The binder covers a largely helical, highly charged surface of a FAD binding domain protein from leotiomyceta. An exposed tryptophan sits among acidic side chains on one helical stretch, another offers leucine, asparagine and lysine, and nearby strands add charges of both signs.

Target sequence: MYPAQANKALKLQHAAFPSSVFPPPTPYFGVGHAYAVNMATVNHTNPAQLPLDQQLTHLRAVLSTNKTLVTVLERVATLNLPNWYLAAGAVSQTIWNHVSGMAPPDTGISDYDVVYHDGGDLSWDAEDAHIQRAKALFADMPEVEIEIRNQARVHLWYENKYGVQCAPHESVEAGIDSWISTTAMIGIRLNEDGGSWSVYAPRGLSDYFKMVARPNTVLGLKKDYDKKAARWKRIWPKLTVEPWPTN

Starting minibinder, 70 residues: SERERKLRIIKREVLQFLKGDEDEEEFEAMIIKFFEQPENLELYDLIMNDPELQADFLAFLAEVRERREQ

Folding the sequences together gives this model.
């Protein structure tokens, strides 16, 4: 579990791009030989089938079309939260919007989940202070809901809410590794250089471009996965939902 | 103030505890369960020993219950 996390986070440190966006690939295949030649520059590559470094380039291009997501990354970086990511639904759902041709790029996205890890201060007050600073920072964007949670505190409330025992998470990545679906298991950080991103994707990127949701049985329960998957399927009907294992 | 901060925190934590559970029949049980956590017991005592906080919090719970029924 540990080694894969470090390797994936390092790959995007060298792939910094400006926030400008290259156009997405054309979704239509030309009819006949002549039209195929004219379309050759955009239709040879399915992002799900590309090497990881090329998937990461496409990921950044796609996420950058969601201007709210980029703004959240830029402003949250100024909070200097320890070991943080913008993660889960907003990231995956922006990709699903792109792949399924939905507009605007933030269709169906209700909130932006920011996670961090501070094992040195588990108090409610410390977490609340970060939340209040974020609320002030986004006061001009009241329609954008920012959720901030210290992953070092999850074990203090998880069993009471979900009925499953949870060991303390030793890192923000350990928290992400425990999330109930592979679709949520992705995190983006704008690095301190102000331009490059770190991407944590312990299950890779291919499933996002294929629109596949899979259960992660490490911590959660079938009933909670089924509820989330049903909600996703209603908004993104092209999503393929792998069922919870029958074991 | 400290009182306002503590009330803000407990309201947020209740909402997070309830997030993703739409079964209205479990609302009162969920609130009881939330306050049975050792960490929340201190917040419970503060609320129940301050009539102004108690009134505000009970009004908050009534509002949350009503919205979940919609």
């Amino acid at each position: 579990m540990y080694p894969a996390q470090a390797n994936k986070a390092l790959k995007l440190q060298h792939a910094a791009f400006p926030s400008s966006v290259f156009p997405p690939p054309t979704p239509y295949f030309g009819v006949g030989h002549a039209y195929a030649v004219n379309m050759a520059t955009v239709n040879h590559t399915n992002p799900a089938q590309l090497p990881l470094d090329q998937q990461l380039t496409h990921l950044r291009a796609v996420l950058s079309t969601n201007k709210t997501l980029v703004t959240v990354l830029e402003r949250v970086a100024t909070l200097n939260l320890p070991n943080w990511y913008l993660a889960a639904g907003a990231v995956s759902q922006t990709i699903w919007n792109h792949v399924s041709g939905m507009a605007p790029p933030d269709t169906g996205i209700s909130d932006y989940d920011v996670v961090y890890h501070d094992g040195g201060d588990l108090s409610w007050d410390a977490e609340d202070a970060h939340i209040q600073r974020a609320k002030a920072l986004f006061a001009d964007m009241p329609e954008v809901e920012i959720e901030i949670r210290n992953q070092a505190r999850v074990h203090l409330w998880y069993e009471n809410k979900y009925g499953v025992q949870c060991a303390p998470h030793e890192s923000v990545e350990a928290g992400i590794d425990s999330w109930i679906s592979t679709t949520a298991m992705i995190g983006i950080r704008l690095n301190e250089d102000g331009g490059s991103w770190s991407v944590y994707a312990p299950r890779g990127l291919s499933d996002y471009f294929k629109m596949v949701a899979r259960p992660n049985t490490v911590l959660g329960l079938k009933k909670d996965y089924d509820k989330k998957a049903a909600r996703w399927k209603r908004i993104w009907p092209k999503l393929t939902v792998e069922p919870w294992p029958t074991n | 103030s400290e009182r306002e901060r503590k009330l803000r925190i407990i309201k947020r934590e209740v909402l997070q505890f309830l997030k993703g559970d739409e079964d209205e029949e479990e609302f009162e049980a969920m609130i009881i369960k939330f306050f049975e956590q050792p960490e929340n017991l201190e917040l419970y005592d503060l609320i129940m020993n301050d009539p102004e906080l108690q009134a505000d919090f009970l009004a908050f719970l009534a509002e949350v219950r009503e919205r979940r029924e919609q």

All structures here are modelled, so every effect on binding is a prediction rather than a measurement.

The binder's first helix runs along target residues W124, D125 and D128 and reaches N160 and K161. The second and third helices and the connecting loops supply further contacts. Each variant is made from the incumbent, the best design so far, and compared with it.

## Variant 1: Q16M and F17K

With Q16M and F17K in the first helix, predicted affinity falls sharply. In the incumbent, the backbone of Q16 hydrogen-bonds to target K161, and F17 rests against N160 and K161. The variant has no reliable pose. Replacing the ring with a positive charge beside a target lysine may be costly, but the two changes cannot be separated.

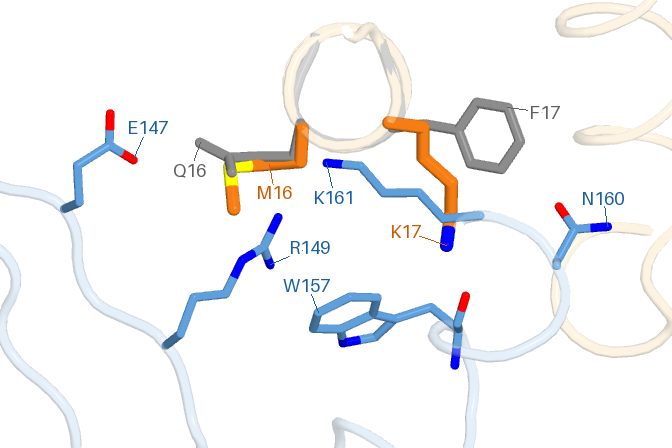
Q16M and F17K on the incumbent's pose near target W157, N160 and K161, with old side chains gray, new ones orange and target residues blue. In every panel, a dashed line is a polar contact in that particular model; a bond that most other predictions lack is treated as absent in the text.

## Variant 2: R12Q

R12Q is strongly disfavored by the calculation. From the first helix, R12 forms a salt bridge with target D128 and lies against I131. Glutamine is shorter and neutral, so lost charge and reach probably explain why this variant cannot be placed with confidence.

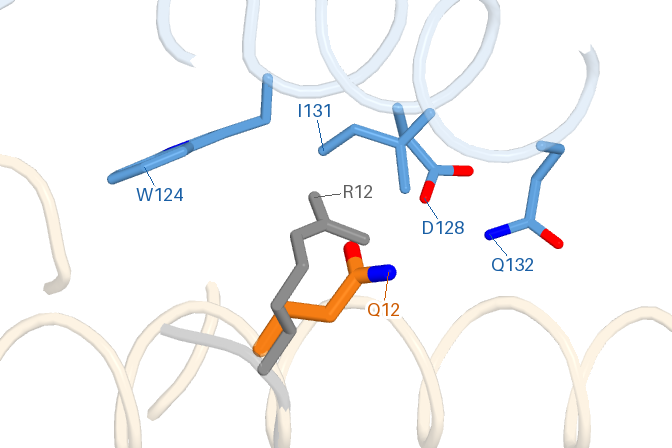
R12Q, overlaid on the incumbent's pose, with target W124, D128, I131 and Q132.

## Variant 3: F17Y and K33D

Combining F17Y with K33D makes the modelled interface deteriorate badly. Both original residues touch target N160, and K33, in the second helix, also hydrogen-bonds with it. No dependable pose emerges. Either the added hydroxyl or the short, acidic aspartate could upset the fit around this asparagine.

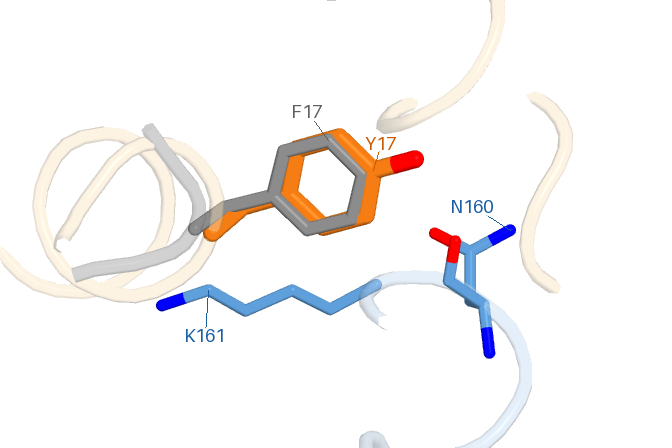
F17Y beside target N160 and K161, in the incumbent's pose.

## Variant 4: R12F and Q16E

R12F and Q16E send computed binding far down. Phenylalanine cannot reproduce the salt bridge to target D128, while glutamate brings negative charge toward target E147. Both are plausible penalties, although the new contacts are uncertain.

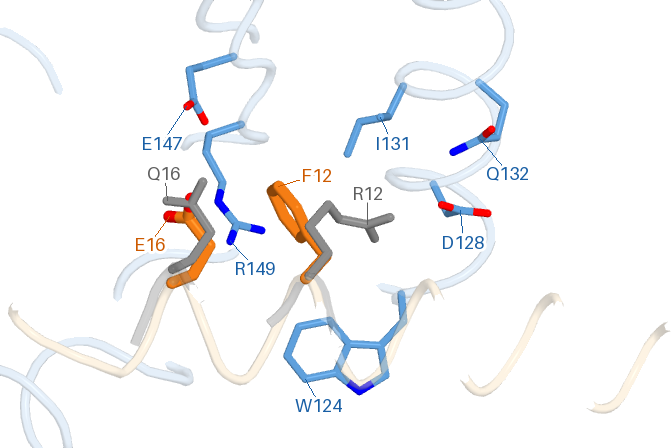
R12F and Q16E, superimposed on the incumbent's pose near target D128, I131, E147 and R149.

## Variant 5: E13R and D21E

The variant carrying E13R and D21E is inferior by the score. E13, in the first helix, touches target W124 and pairs with R149, despite lying near the like-charged E127. Loop residue D21 only grazes target K227. The new pose is unresolved, but arginine at position 13 may turn attraction to R149 into repulsion.

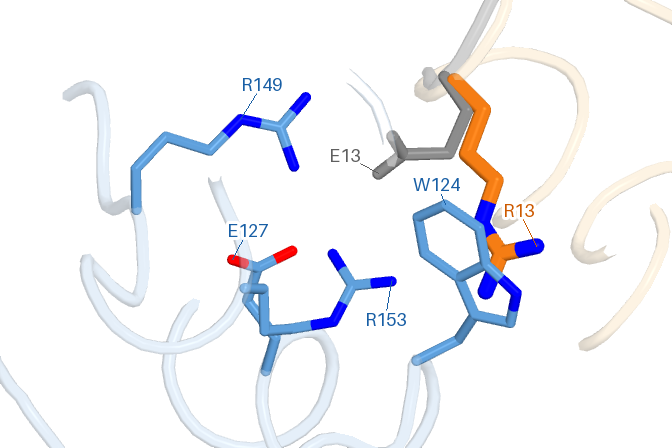
E13R on the incumbent's pose among target W124, E127, R149 and R153.

## Variant 6: E13V and E39K

When E13V accompanies E39K, predicted affinity falls steeply. Valine cannot form the salt bridge to target R149, and lysine reverses the charge where the binder's third helix meets target W124 and L156. Without a trustworthy pose, this pair alone does not show which matters more.

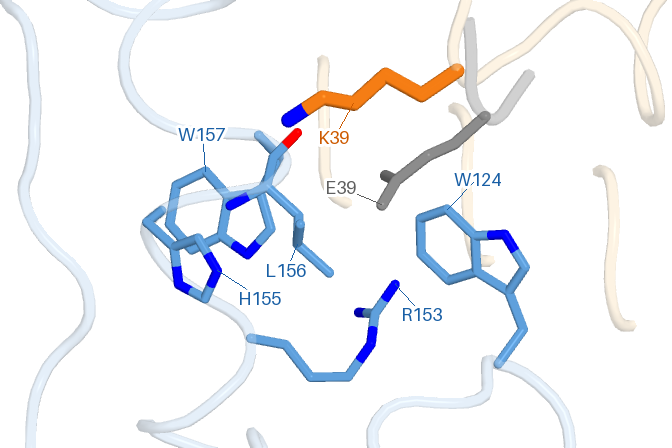
E39K, laid onto the incumbent's pose near target W124, R153 and L156.

## Variant 7: K33N

K33N causes a large deterioration in the modelled interface. The incumbent's lysine lies along target N160 and hydrogen-bonds to its backbone. Asparagine can also donate hydrogen bonds, but may be too short to make this one; the model leaves its position unsettled.

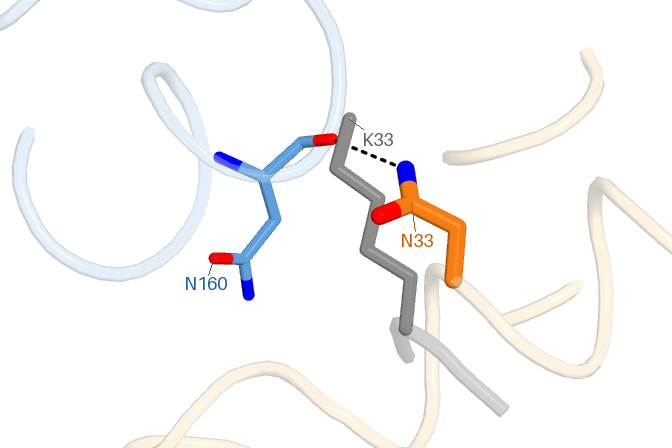
K33N beside target N160.

## Variant 8: Q16E

On its own, Q16E is heavily disfavored by the calculation. The original hydrogen bond to target K161 uses the binder's backbone, which glutamate retains, so that contact does not explain the result. Repulsion from target E127 or E147 is possible, though there is no firm pose to confirm it.

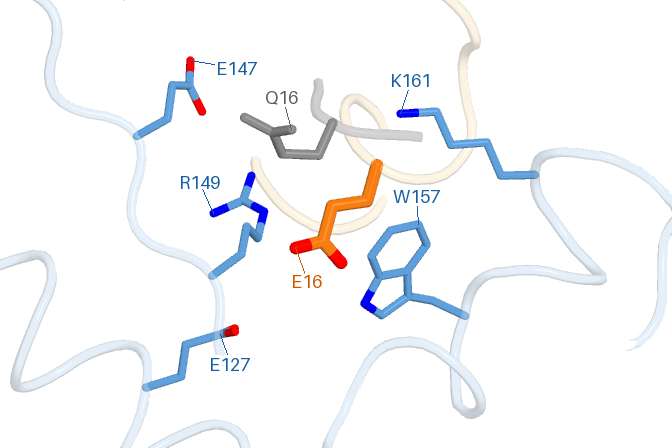
Q16E with target E127, E147, R149, W157 and K161.

## Variant 9: E39K

E39K alone leaves computed binding about level, and the incumbent stays. The pose shifts, with residue 39 leaving target W124 and L156 and merely brushing N160. Binder R12 gains contact with W124 and a salt bridge to E127, while binder E13 hydrogen-bonds to W124 and escapes E127. In exchange, binder I9 loses target D128, and binder K19 loses its bridge to D111.

These gains and losses seem to cancel. The result also suggests that the penalty in variant 6 depends on E13V, alone or in combination.

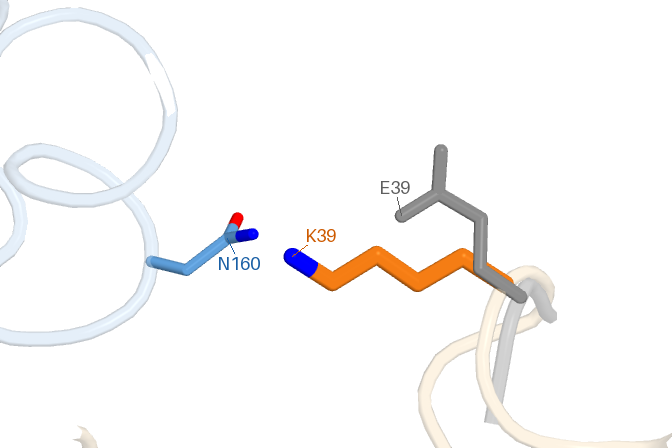
E39K near target N160, with the old binder laid onto the new pose.

## Variant 10: R12Y and F34Y

Together, R12Y and F34Y are far inferior by the score. F34, in the second helix, hardly reaches target N160, whereas R12 pairs with target D128. The variant's placement is unreliable, but losing the positive charge is the likelier cause, consistent with R12Q.

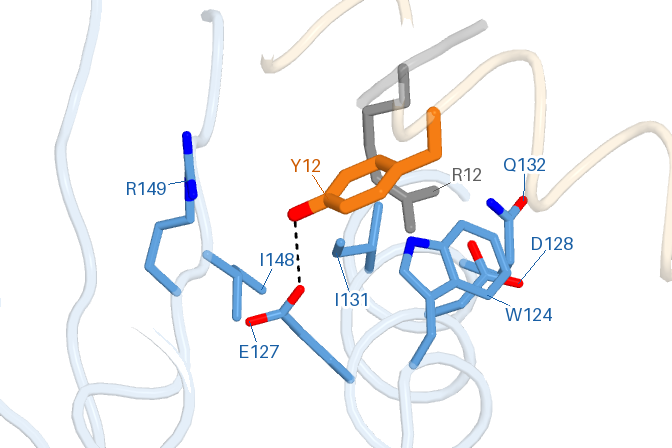
R12Y with target W124, E127, D128 and I131.

## Variant 11: R12Y and E13D

Pairing R12Y with E13D drives predicted affinity far lower. Tyrosine gives up the bridge to target D128. Aspartate keeps the charge at position 13 but has less reach toward target R149. No clear pose is found, and the effect of shortening the acid is not isolated.

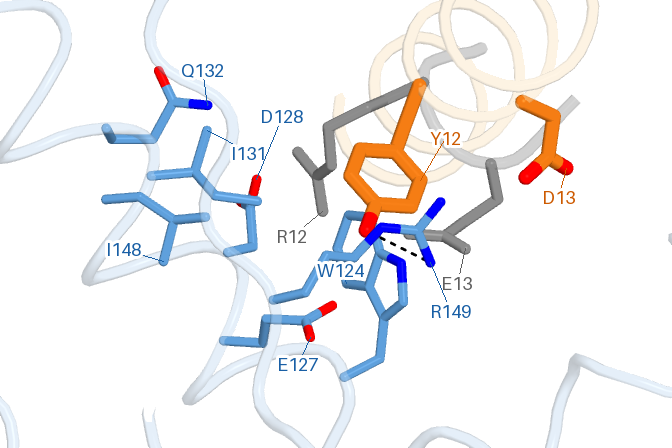
R12Y and E13D with target W124, E127, D128 and R149.

## Variant 12: F17W

With F17W, computed binding goes down sharply. Phenylalanine fits against target N160 and K161, whereas the tryptophan variant has no well-defined placement. The larger ring may not fit, which suggests that aromatic character alone is insufficient here.

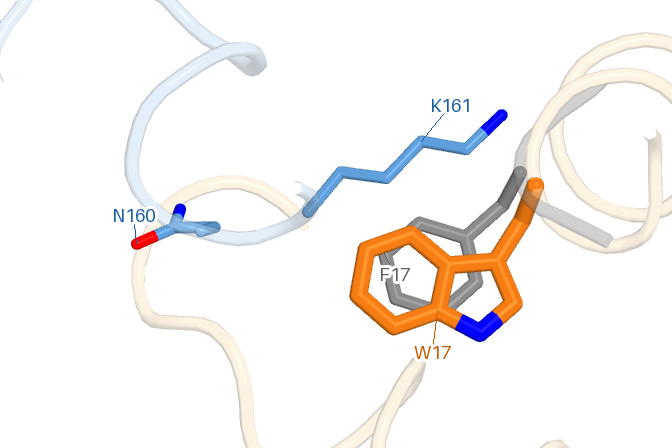
F17W beside target N160 and K161.

## Variant 13: Q16D

Q16D makes the modelled interface deteriorate severely. As with glutamate, the pose is uncertain, and the original backbone bond to target K161 offers no explanation. Acids of both lengths fare poorly, pointing to unwelcome negative charge, perhaps because of target E147.

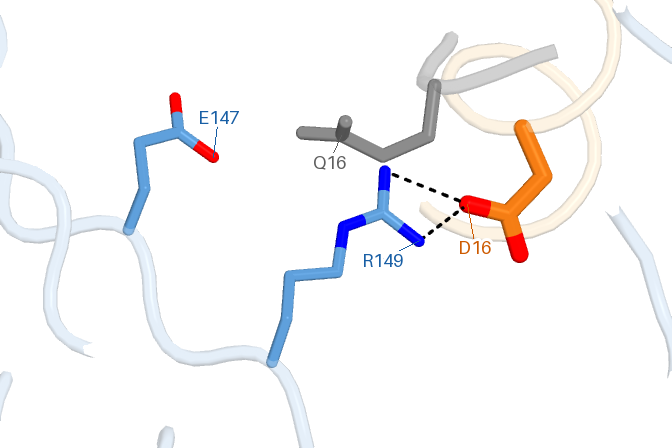
Q16D near target E147 and R149.

## Variant 14: F34Y and E39Q

F34Y and E39Q leave predicted affinity essentially unchanged, and neither is kept. Y34 has no lasting target contact, while Q39 trades target W124 and L156 for packing and a hydrogen bond with N160. Binder R12 and E13 rearrange their contacts as in variant 9, while binder R8 and I9 lose their packing against Q132 and D128, respectively. The tolerance of F34Y here further implicates R12Y in variant 10.

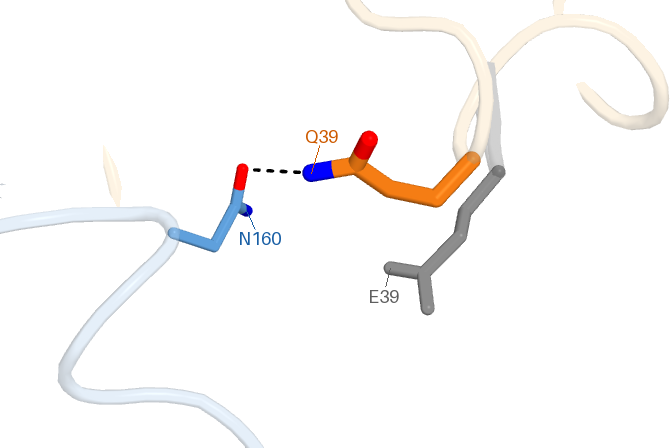
E39Q near target N160, with the old binder superimposed on the new pose.

## Variant 15: M48R

M48R is strongly favored by the calculation, and this variant becomes the incumbent. Neither methionine nor arginine at this third-helix position touches the target consistently, so the contacts do not explain the gain. An effect on the binder's fold or overall charge is conceivable.

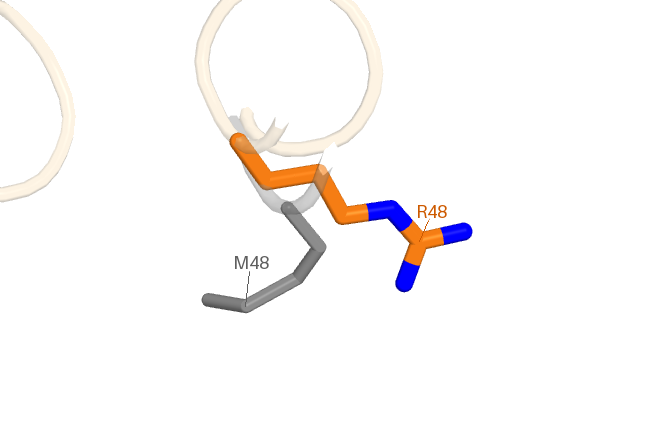
M48R, with no target residue close enough to be drawn.

## Variant 16: Q37N and L43I

With Q37N and L43I added to M48R, the modelled interface improves, and both are carried forward. Loop residue N37 keeps the hydrogen bond to the backbone of target L156 and the contact with N160. In the third helix, I43 rests on target W124 as leucine does. The shorter amide or the different branching may refine the fit, but neither change can be credited separately.

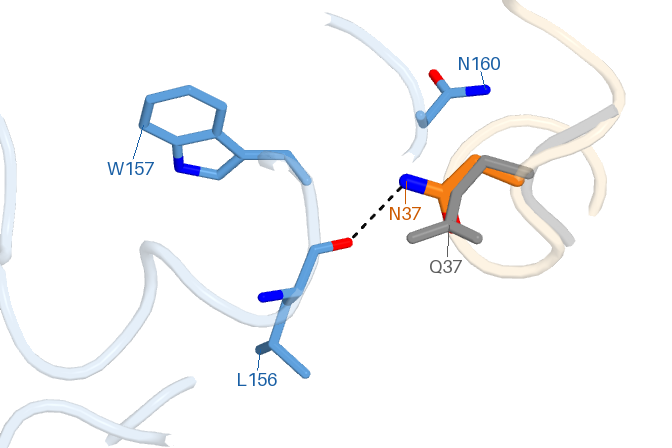
Q37N with target L156, W157 and N160.

## The resulting design

The best design overall carries Q37N, L43I and M48R, and its predicted affinity is far above that of the starting binder.

Final sequence: SERERKLRIIKREVLQFLKGDEDEEEFEAMIIKFFENPENLEIYDLIRNDPELQADFLAFLAEVRERREQ

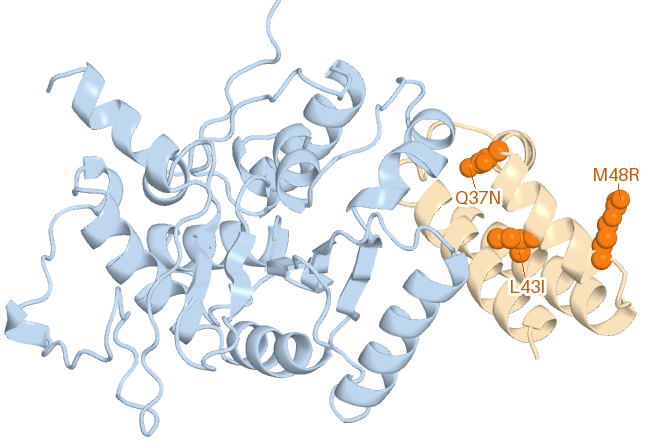
The whole final complex, with the target pale blue, the binder pale orange and the side chains changed by Q37N, L43I and M48R as orange spheres.

In this confidently modelled complex, the binder matches the target's charges locally. Binder R5 and K6 pair with target D125, R8 and R12 with D128, and K19 with D111 and E147. Binder E13, E24 and E39 pair with target R149, K227 and R153, respectively. Binder I9, E13, E39 and I43 surround target W124, while F17, K33 and N37 gather at target N160.

The predictions favor a binder with arginine at 12, glutamate at 13, neutral glutamine at 16, phenylalanine at 17 and a long lysine at 33. They also favor arginine at 48, away from direct contact, and asparagine at 37 together with isoleucine at 43. Position 39 is more forgiving, at least in the starting design. By these predictions, the changes to avoid are removing the positive charge at 12, placing an acid at 16, enlarging the ring at 17, shortening the side chain at 33 and, less certainly, replacing the glutamate at 13.